The target is a bacterial DUF2249 domain-containing protein: MEVDVRDVEPKDRLETILGAYRVLRAGATLRLTVDHDPSCMYYMLSATEPEGSFTFRKVDDGPEVWSAEVTRR

The starting binder is a nanobody, numbered sequentially along its chain: QVQLVESGGGLVQPGGRLRLSCAASGFTSSIKAMQWYRQSPGTERELVAAIVILTGATDYGDSVKGRFTISRDNAKTTVYLEMNSLKPEDTATYYCSALSGPPFYWGRGTQVTVSS

A model of the two together, with the target as the first chain:
Amino acid sequence: MEVDVRDVEPKDRLETILGAYRVLRAGATLRLTVDHDPSCMYYMLSATEPEGSFTFRKVDDGPEVWSAEVTRR
Amino acid sequence: QVQLVESGGGLVQPGGRLRLSCAASGFTSSIKAMQWYRQSPGTERELVAAIVILTGATDYGDSVKGRFTISRDNAKTTVYLEMNSLKPEDTATYYCSALSGPPFYWGRGTQVTVSS
Repeated sequence: MEVDVRDVEPKDRLETILGAYRVLRAGATLRLTVDHDPSCMYYMLSATEPEGSFTFRKVDDGPEVWSAEVTRR
Repeated sequence: QVQLVESGGGLVQPGGRLRLSCAASGFTSSIKAMQWYRQSPGTERELVAAIVILTGATDYGDSVKGRFTISRDNAKTTVYLEMNSLKPEDTATYYCSALSGPPFYWGRGTQVTVSS
């Protein structure tokens, strides 16, 4: 699943990403495109999801476009 | 009171098409994602399609890719499932699901039967 939140209002981005993660099939990968460092999303997922239930990997490191992959185990 | 109401099921011949609708009402928090699942007797429930409400991003079960399309209305309270090139193996009860908080909410389901 590929989700680009750059056109989503900042106040809605986190819940949009969490919602996309929550409907992700086990073993599937969510590819996120964002306009800021996605580390905040990693910390939020770590706080809300069971330990070891996902992996997170930065793919593009800016400076204009960032992307990350989240795989649900 | 939260409600998900499915409609549009019925009997159709192989190769036919149907459009399912799921109308959401009574949600106090915004809906983040909606899904269609299906189940036939003696089988496990199977993901058909999912949509992220704010972005329109979609995902599909492997058995329906290229034949089924999930979409949403402009008000983002109703989702649709366009089902094309229907096969007998698509016969199932189709359930709508919505994510608005920690739990998923479920509709009562609508029957789709593909038979000659």

Nothing here was measured: all structures and effects on binding are computed predictions.

## Step 1: T55V

T55, in the binder's CDR2, only grazes target V3, D4, V5, V8 and T16. With T55V, predicted binding improves, and the mutation is kept. Valine settles against target T16, and binder A57 gains a contact with target M1. Exchanging a hydroxyl for a methyl probably suits these partly nonpolar surroundings.

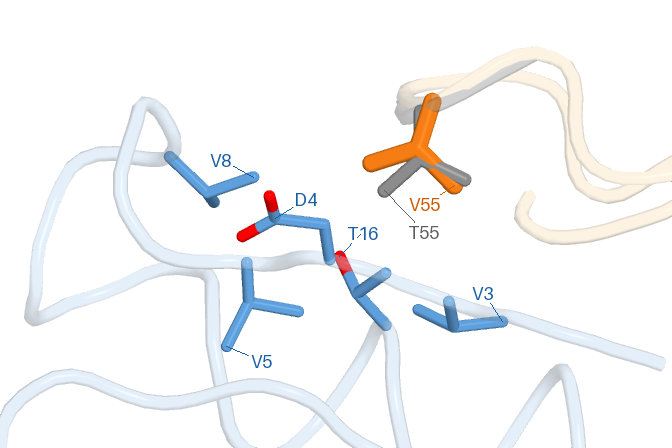
T55V near target V3, V8 and T16, with the old side chain gray, the new one orange and target residues blue. Each close-up shows one of several predicted models, with close polar atoms joined by dashes; the text goes by what most predictions agree on, which may be fewer bonds.

## Step 2: L99K/F104G

In CDR3, L99 rests on target G19 and R22, and F104 on target R22 and V23. The L99K/F104G variant is expected to lose affinity and is set aside. No reliable bound structure emerges. Placing a positive charge near R22 or removing the aromatic ring could each be responsible.

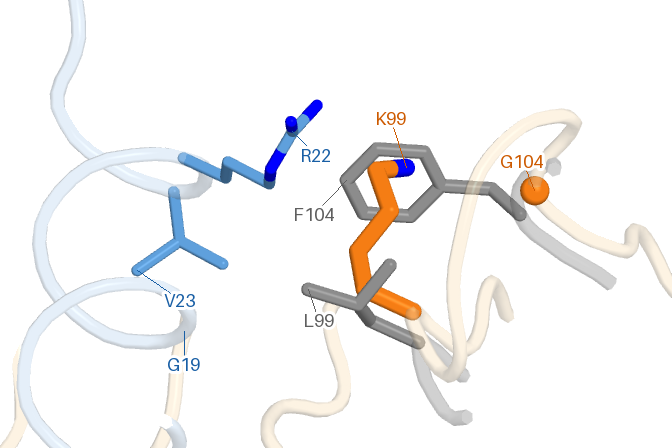
L99K/F104G beside target G19, R22 and V23.

## Step 3: V55R

Binder V55 lies against target T16. V55R is predicted to make a far looser binder than the best design so far, so valine stays. The variant cannot be placed with confidence, but a long, charged side chain plausibly fits poorly where a compact, nonpolar one sat.

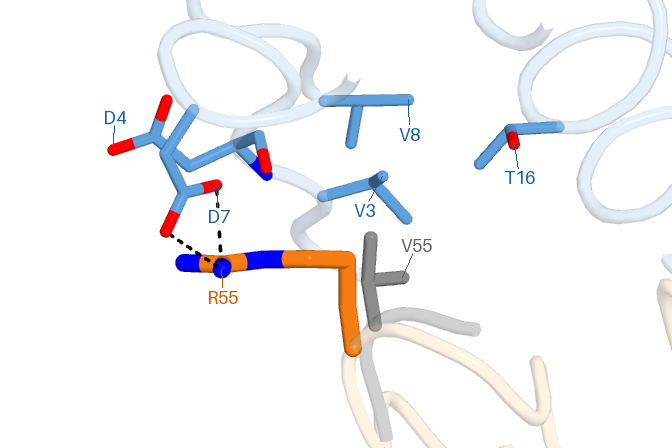
V55R with target V3, D4, D7, V8 and T16.

## Step 4: A33G

A33, in CDR1, touches V23 on the target helix. When A33G is tried, modelled binding drops, and alanine is retained. The resulting geometry is uncertain. Glycine removes the methyl that met V23 and makes the backbone more flexible, and either could carry a cost.

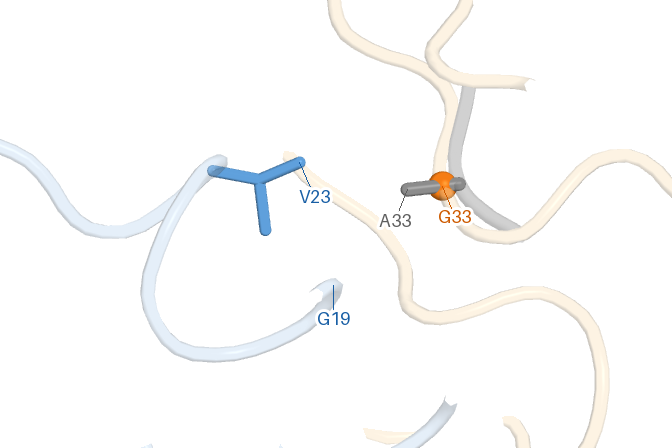
A33G opposite target G19 and V23.

## Step 5: L54R

L54, in CDR2, contacts target V8 and D12. Introducing L54R raises predicted affinity, and it carries forward. Arginine keeps both contacts, forms salt bridges with target D12 and E15, and both leans on and hydrogen-bonds to target T16. Its hydrocarbon stem likely stands in for leucine while its charged tip complements the acidic part of the helix.

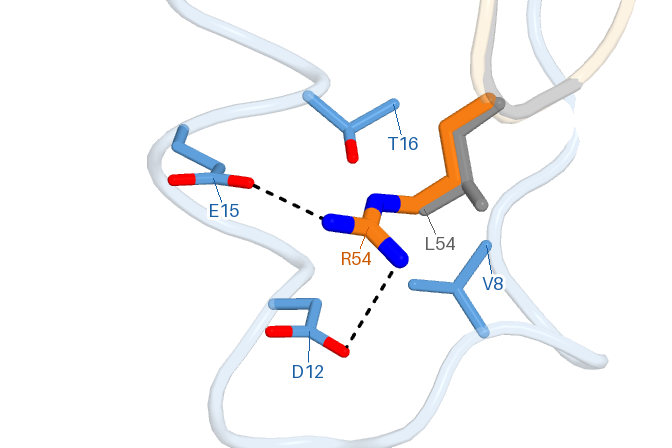
L54R among target V8, D12, E15 and T16.

## Step 6: L99E

Binder L99 now rests on target R22. L99E compromises the computed affinity and is dropped. Glutamate forms a salt bridge with R22, but leucine's packing disappears, as does the bridge between binder D59 and target R25. The new ion pair may not repay those losses and the cost of stripping water from a charge.

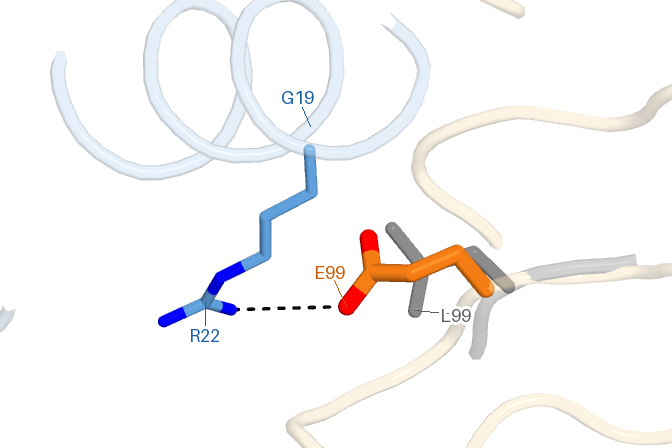
L99E next to target G19 and R22.

## Step 7: P102R

P102, in CDR3, makes a backbone hydrogen bond to target R22. With P102R, predicted binding improves, giving a new best design so far. Arginine makes the same bond and adds nothing else, so the contacts do not explain the gain.

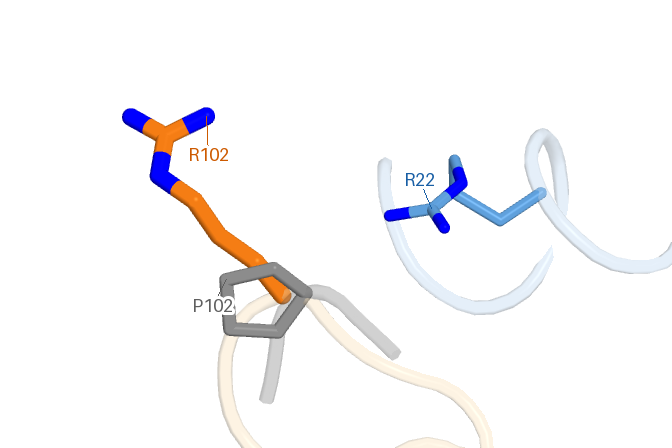
P102R beside target R22.

## Step 8: R54F/T58R

Binder R54 engages target V8, D12, E15 and T16, while T58, also in CDR2, brushes target M1. The R54F/T58R variant is expected to lose much affinity and is discarded.

Phenylalanine retains only a packing contact with D12, and R58 still hardly reaches M1. Binder S30 loses its hydrogen bond to target E15, and binder R102 comes near the like charge of target R22. Losing R54's polar interactions is a likely cause, though the two mutations are not separated.

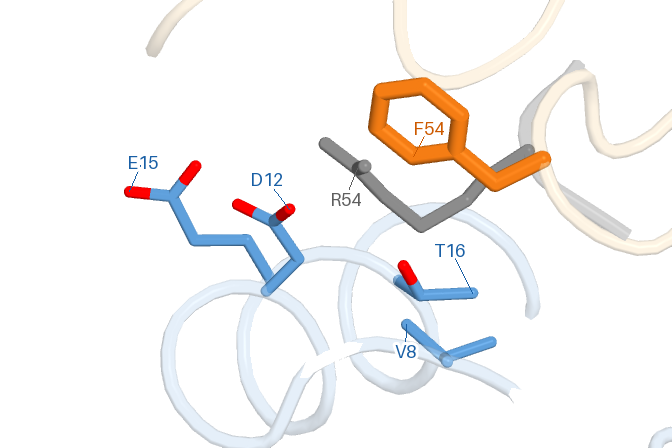
R54F with target V8, D12, E15 and T16.

## Step 9: A33L

Binder A33 presents its methyl to target V23. A33L is predicted to loosen binding greatly, so alanine stays. The complex has no dependable arrangement to inspect, but the space against the helix may be too shallow for leucine.

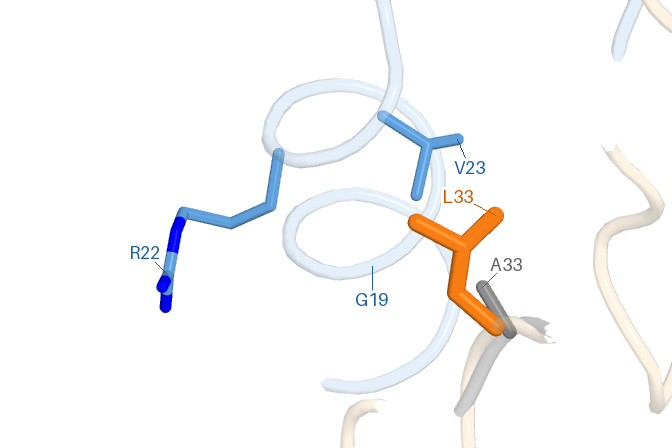
A33L, superimposed on the earlier design's pose, near target G19, R22 and V23.

## Step 10: D59Y

D59, in CDR2, forms a salt bridge with target R25. When D59Y is tried, modelled binding drops sharply, and aspartate is retained. Where the variant would sit is unclear. Tyrosine both removes the negative charge and adds a large ring, so lost attraction and crowding are both possible.

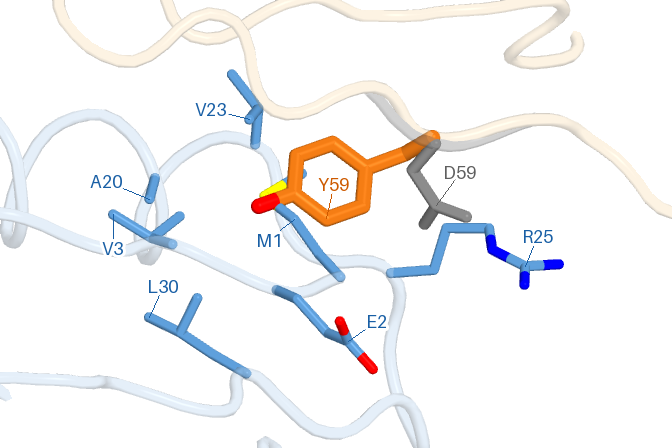
D59Y, overlaid on the earlier design's pose, with target residues including M1, V23 and R25.

## Step 11: V55Y

Binder V55 still touches target T16. Introducing V55Y greatly lowers predicted affinity, and it is not kept. No trustworthy binding geometry results. Since neutral tyrosine and charged arginine both fare badly here, their shared bulk is the likelier problem.

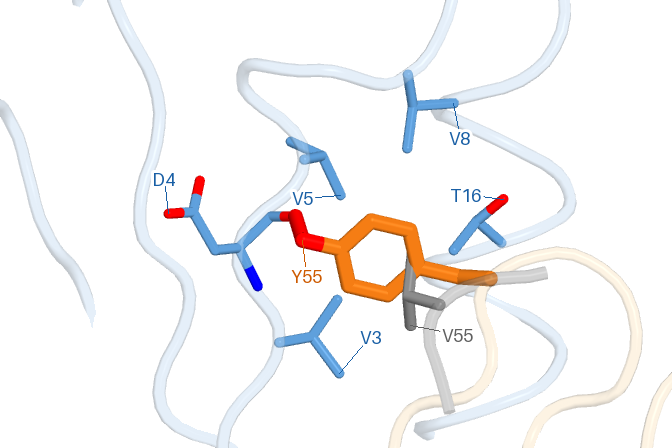
V55Y among target V3, D4, V5, V8 and T16.

## Step 12: A50P/R102L

A50, in CDR2, contacts target V23, and binder R102 has a backbone hydrogen bond to target R22. A50P/R102L gives an improved computed affinity, and both mutations carry forward.

Proline reaches target M1 as well as V23, and leucine preserves the bond to R22. Binder framework residue L47 gains a backbone hydrogen bond to target R25, while binder V52 loses contact with M1. Proline's ring may fill the space better, but neither mutation can be credited alone.

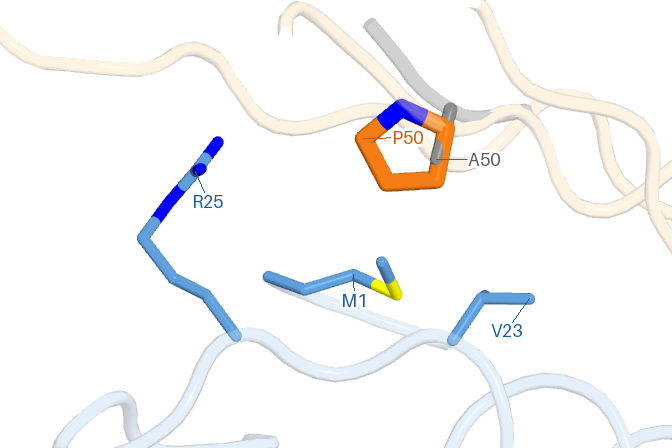
A50P near target M1, V23 and R25.

## Step 13: K32N

K32, in CDR1, lies along target E15 and G19. With K32N, predicted binding is essentially unaffected, and lysine stays. The shorter asparagine only skims those residues, which suggests that lysine's contacts contribute little in this design.

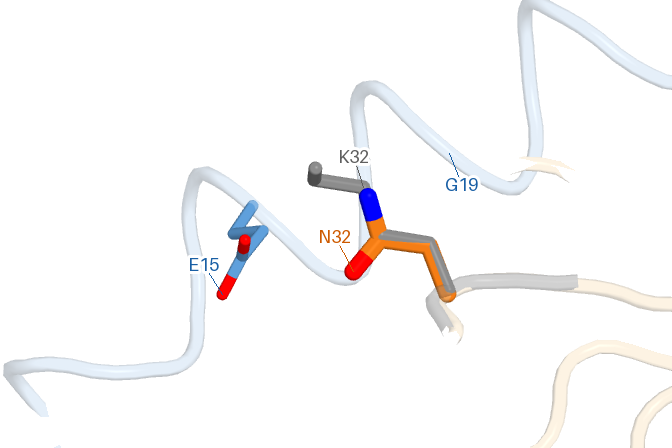
K32N opposite target E15 and G19.

## Step 14: P50A/R54L

Binder P50 touches target M1 and V23, and binder R54 engages target V8, D12, E15 and T16. The P50A/R54L variant, which restores two starting residues, is expected to lose a great deal of affinity and is set aside.

Alanine touches only V23, and leucine only D12. The hydrogen bonds from binder S30 and L47 vanish. Binder K32 and D62 gain salt bridges to target E15 and R25, respectively, and binder V52 regains M1, apparently without compensating. Step 5 suggests that R54L accounts for some of the loss; the share due to P50A is unknown.

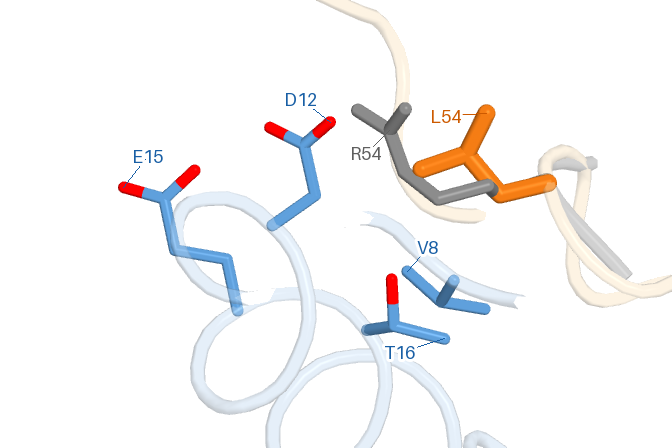
R54L beside target V8, D12, E15 and T16.

## Step 15: A33F

Binder A33 remains against target V23. A33F is predicted to make a far looser binder than the best design so far and is dropped. Its placement is unreliable, but the pattern suggests a snug site: glycine offers too little, while leucine and phenylalanine need too much room.

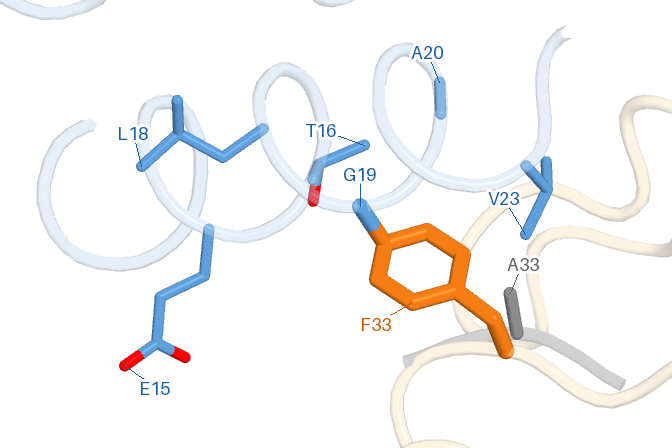
A33F facing target residues including G19, A20 and V23.

## Step 16: R54G

Binder R54 pairs with target D12 and E15 and contacts target V8 and T16. When R54G is tried, modelled binding drops, so arginine stays. Glycine makes no consistent contact, and binder S30 loses its hydrogen bond to E15, although binder K32 gains a salt bridge there. This single mutation supports the inference that arginine's side chain matters.

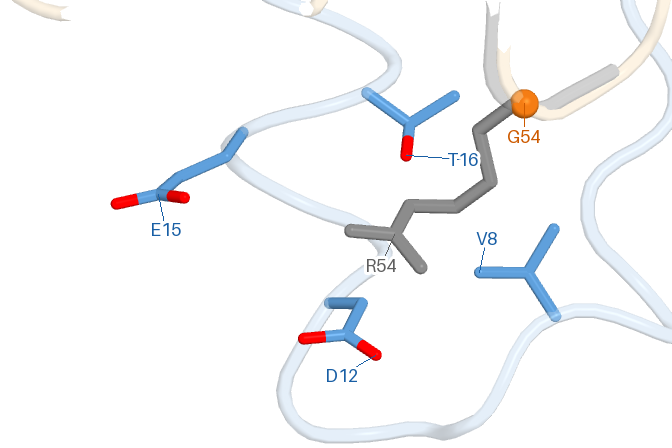
R54G near target V8, D12, E15 and T16.

## Step 17: V55I

Binder V55 sits on target T16. Introducing V55I leaves predicted affinity about the same, and valine is retained. Isoleucine touches target V3 as well as T16, while binder S30 loses its hydrogen bond to target E15. The site seems to tolerate one extra carbon without a net benefit.

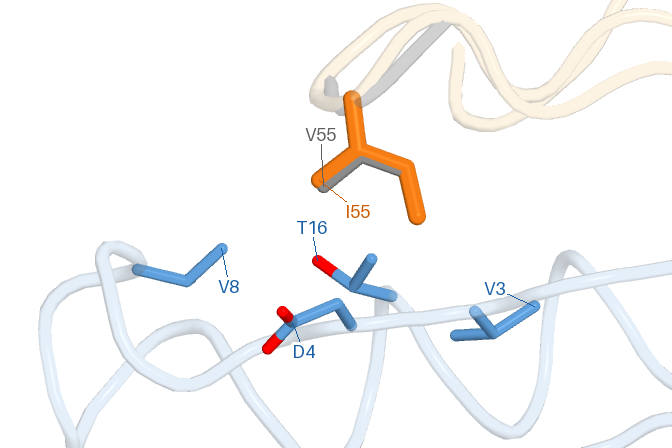
V55I with target V3, D4, V8 and T16.

## What the target wants

The best design overall carries A50P/L54R/T55V/P102L: QVQLVESGGGLVQPGGRLRLSCAASGFTSSIKAMQWYRQSPGTERELVAPIVIRVGATDYGDSVKGRFTISRDNAKTTVYLEMNSLKPEDTATYYCSALSGLPFYWGRGTQVTVSS

It is predicted to bind far better than the starting nanobody, with moderate confidence in the modelled interface.

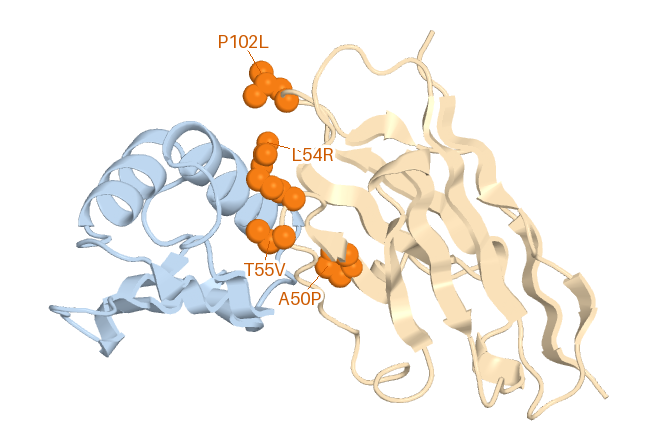
The final complex, with the target pale blue, the binder pale orange and side chains that differ from the start as orange spheres.

The predictions favor arginine at binder position 54, where a long, positive side chain reaches target D12, E15 and T16. Next door, position 55 suits a compact hydrophobic residue, valine or isoleucine, rather than arginine or tyrosine. Against target V23, binder position 33 prefers alanine, and going larger costs more than going smaller.

Around target G19, R22 and V23, the predictions support keeping binder L99 and F104 and avoiding glutamate at 99, although F104 is never changed alone. Near target M1 and R25, binder position 59 favors aspartate over tyrosine, even though the final D59 contacts M1 and no longer bridges to R25. Binder P50 and L102 are favored as a pair, and every residue tried at 102 keeps the backbone hydrogen bond to target R22. Binder position 32 accepts lysine or asparagine.

Above all, the predictions argue against bulk at binder positions 33 and 55, against giving up R54's polar network, and against assuming that a new salt bridge will outweigh the packing it replaces.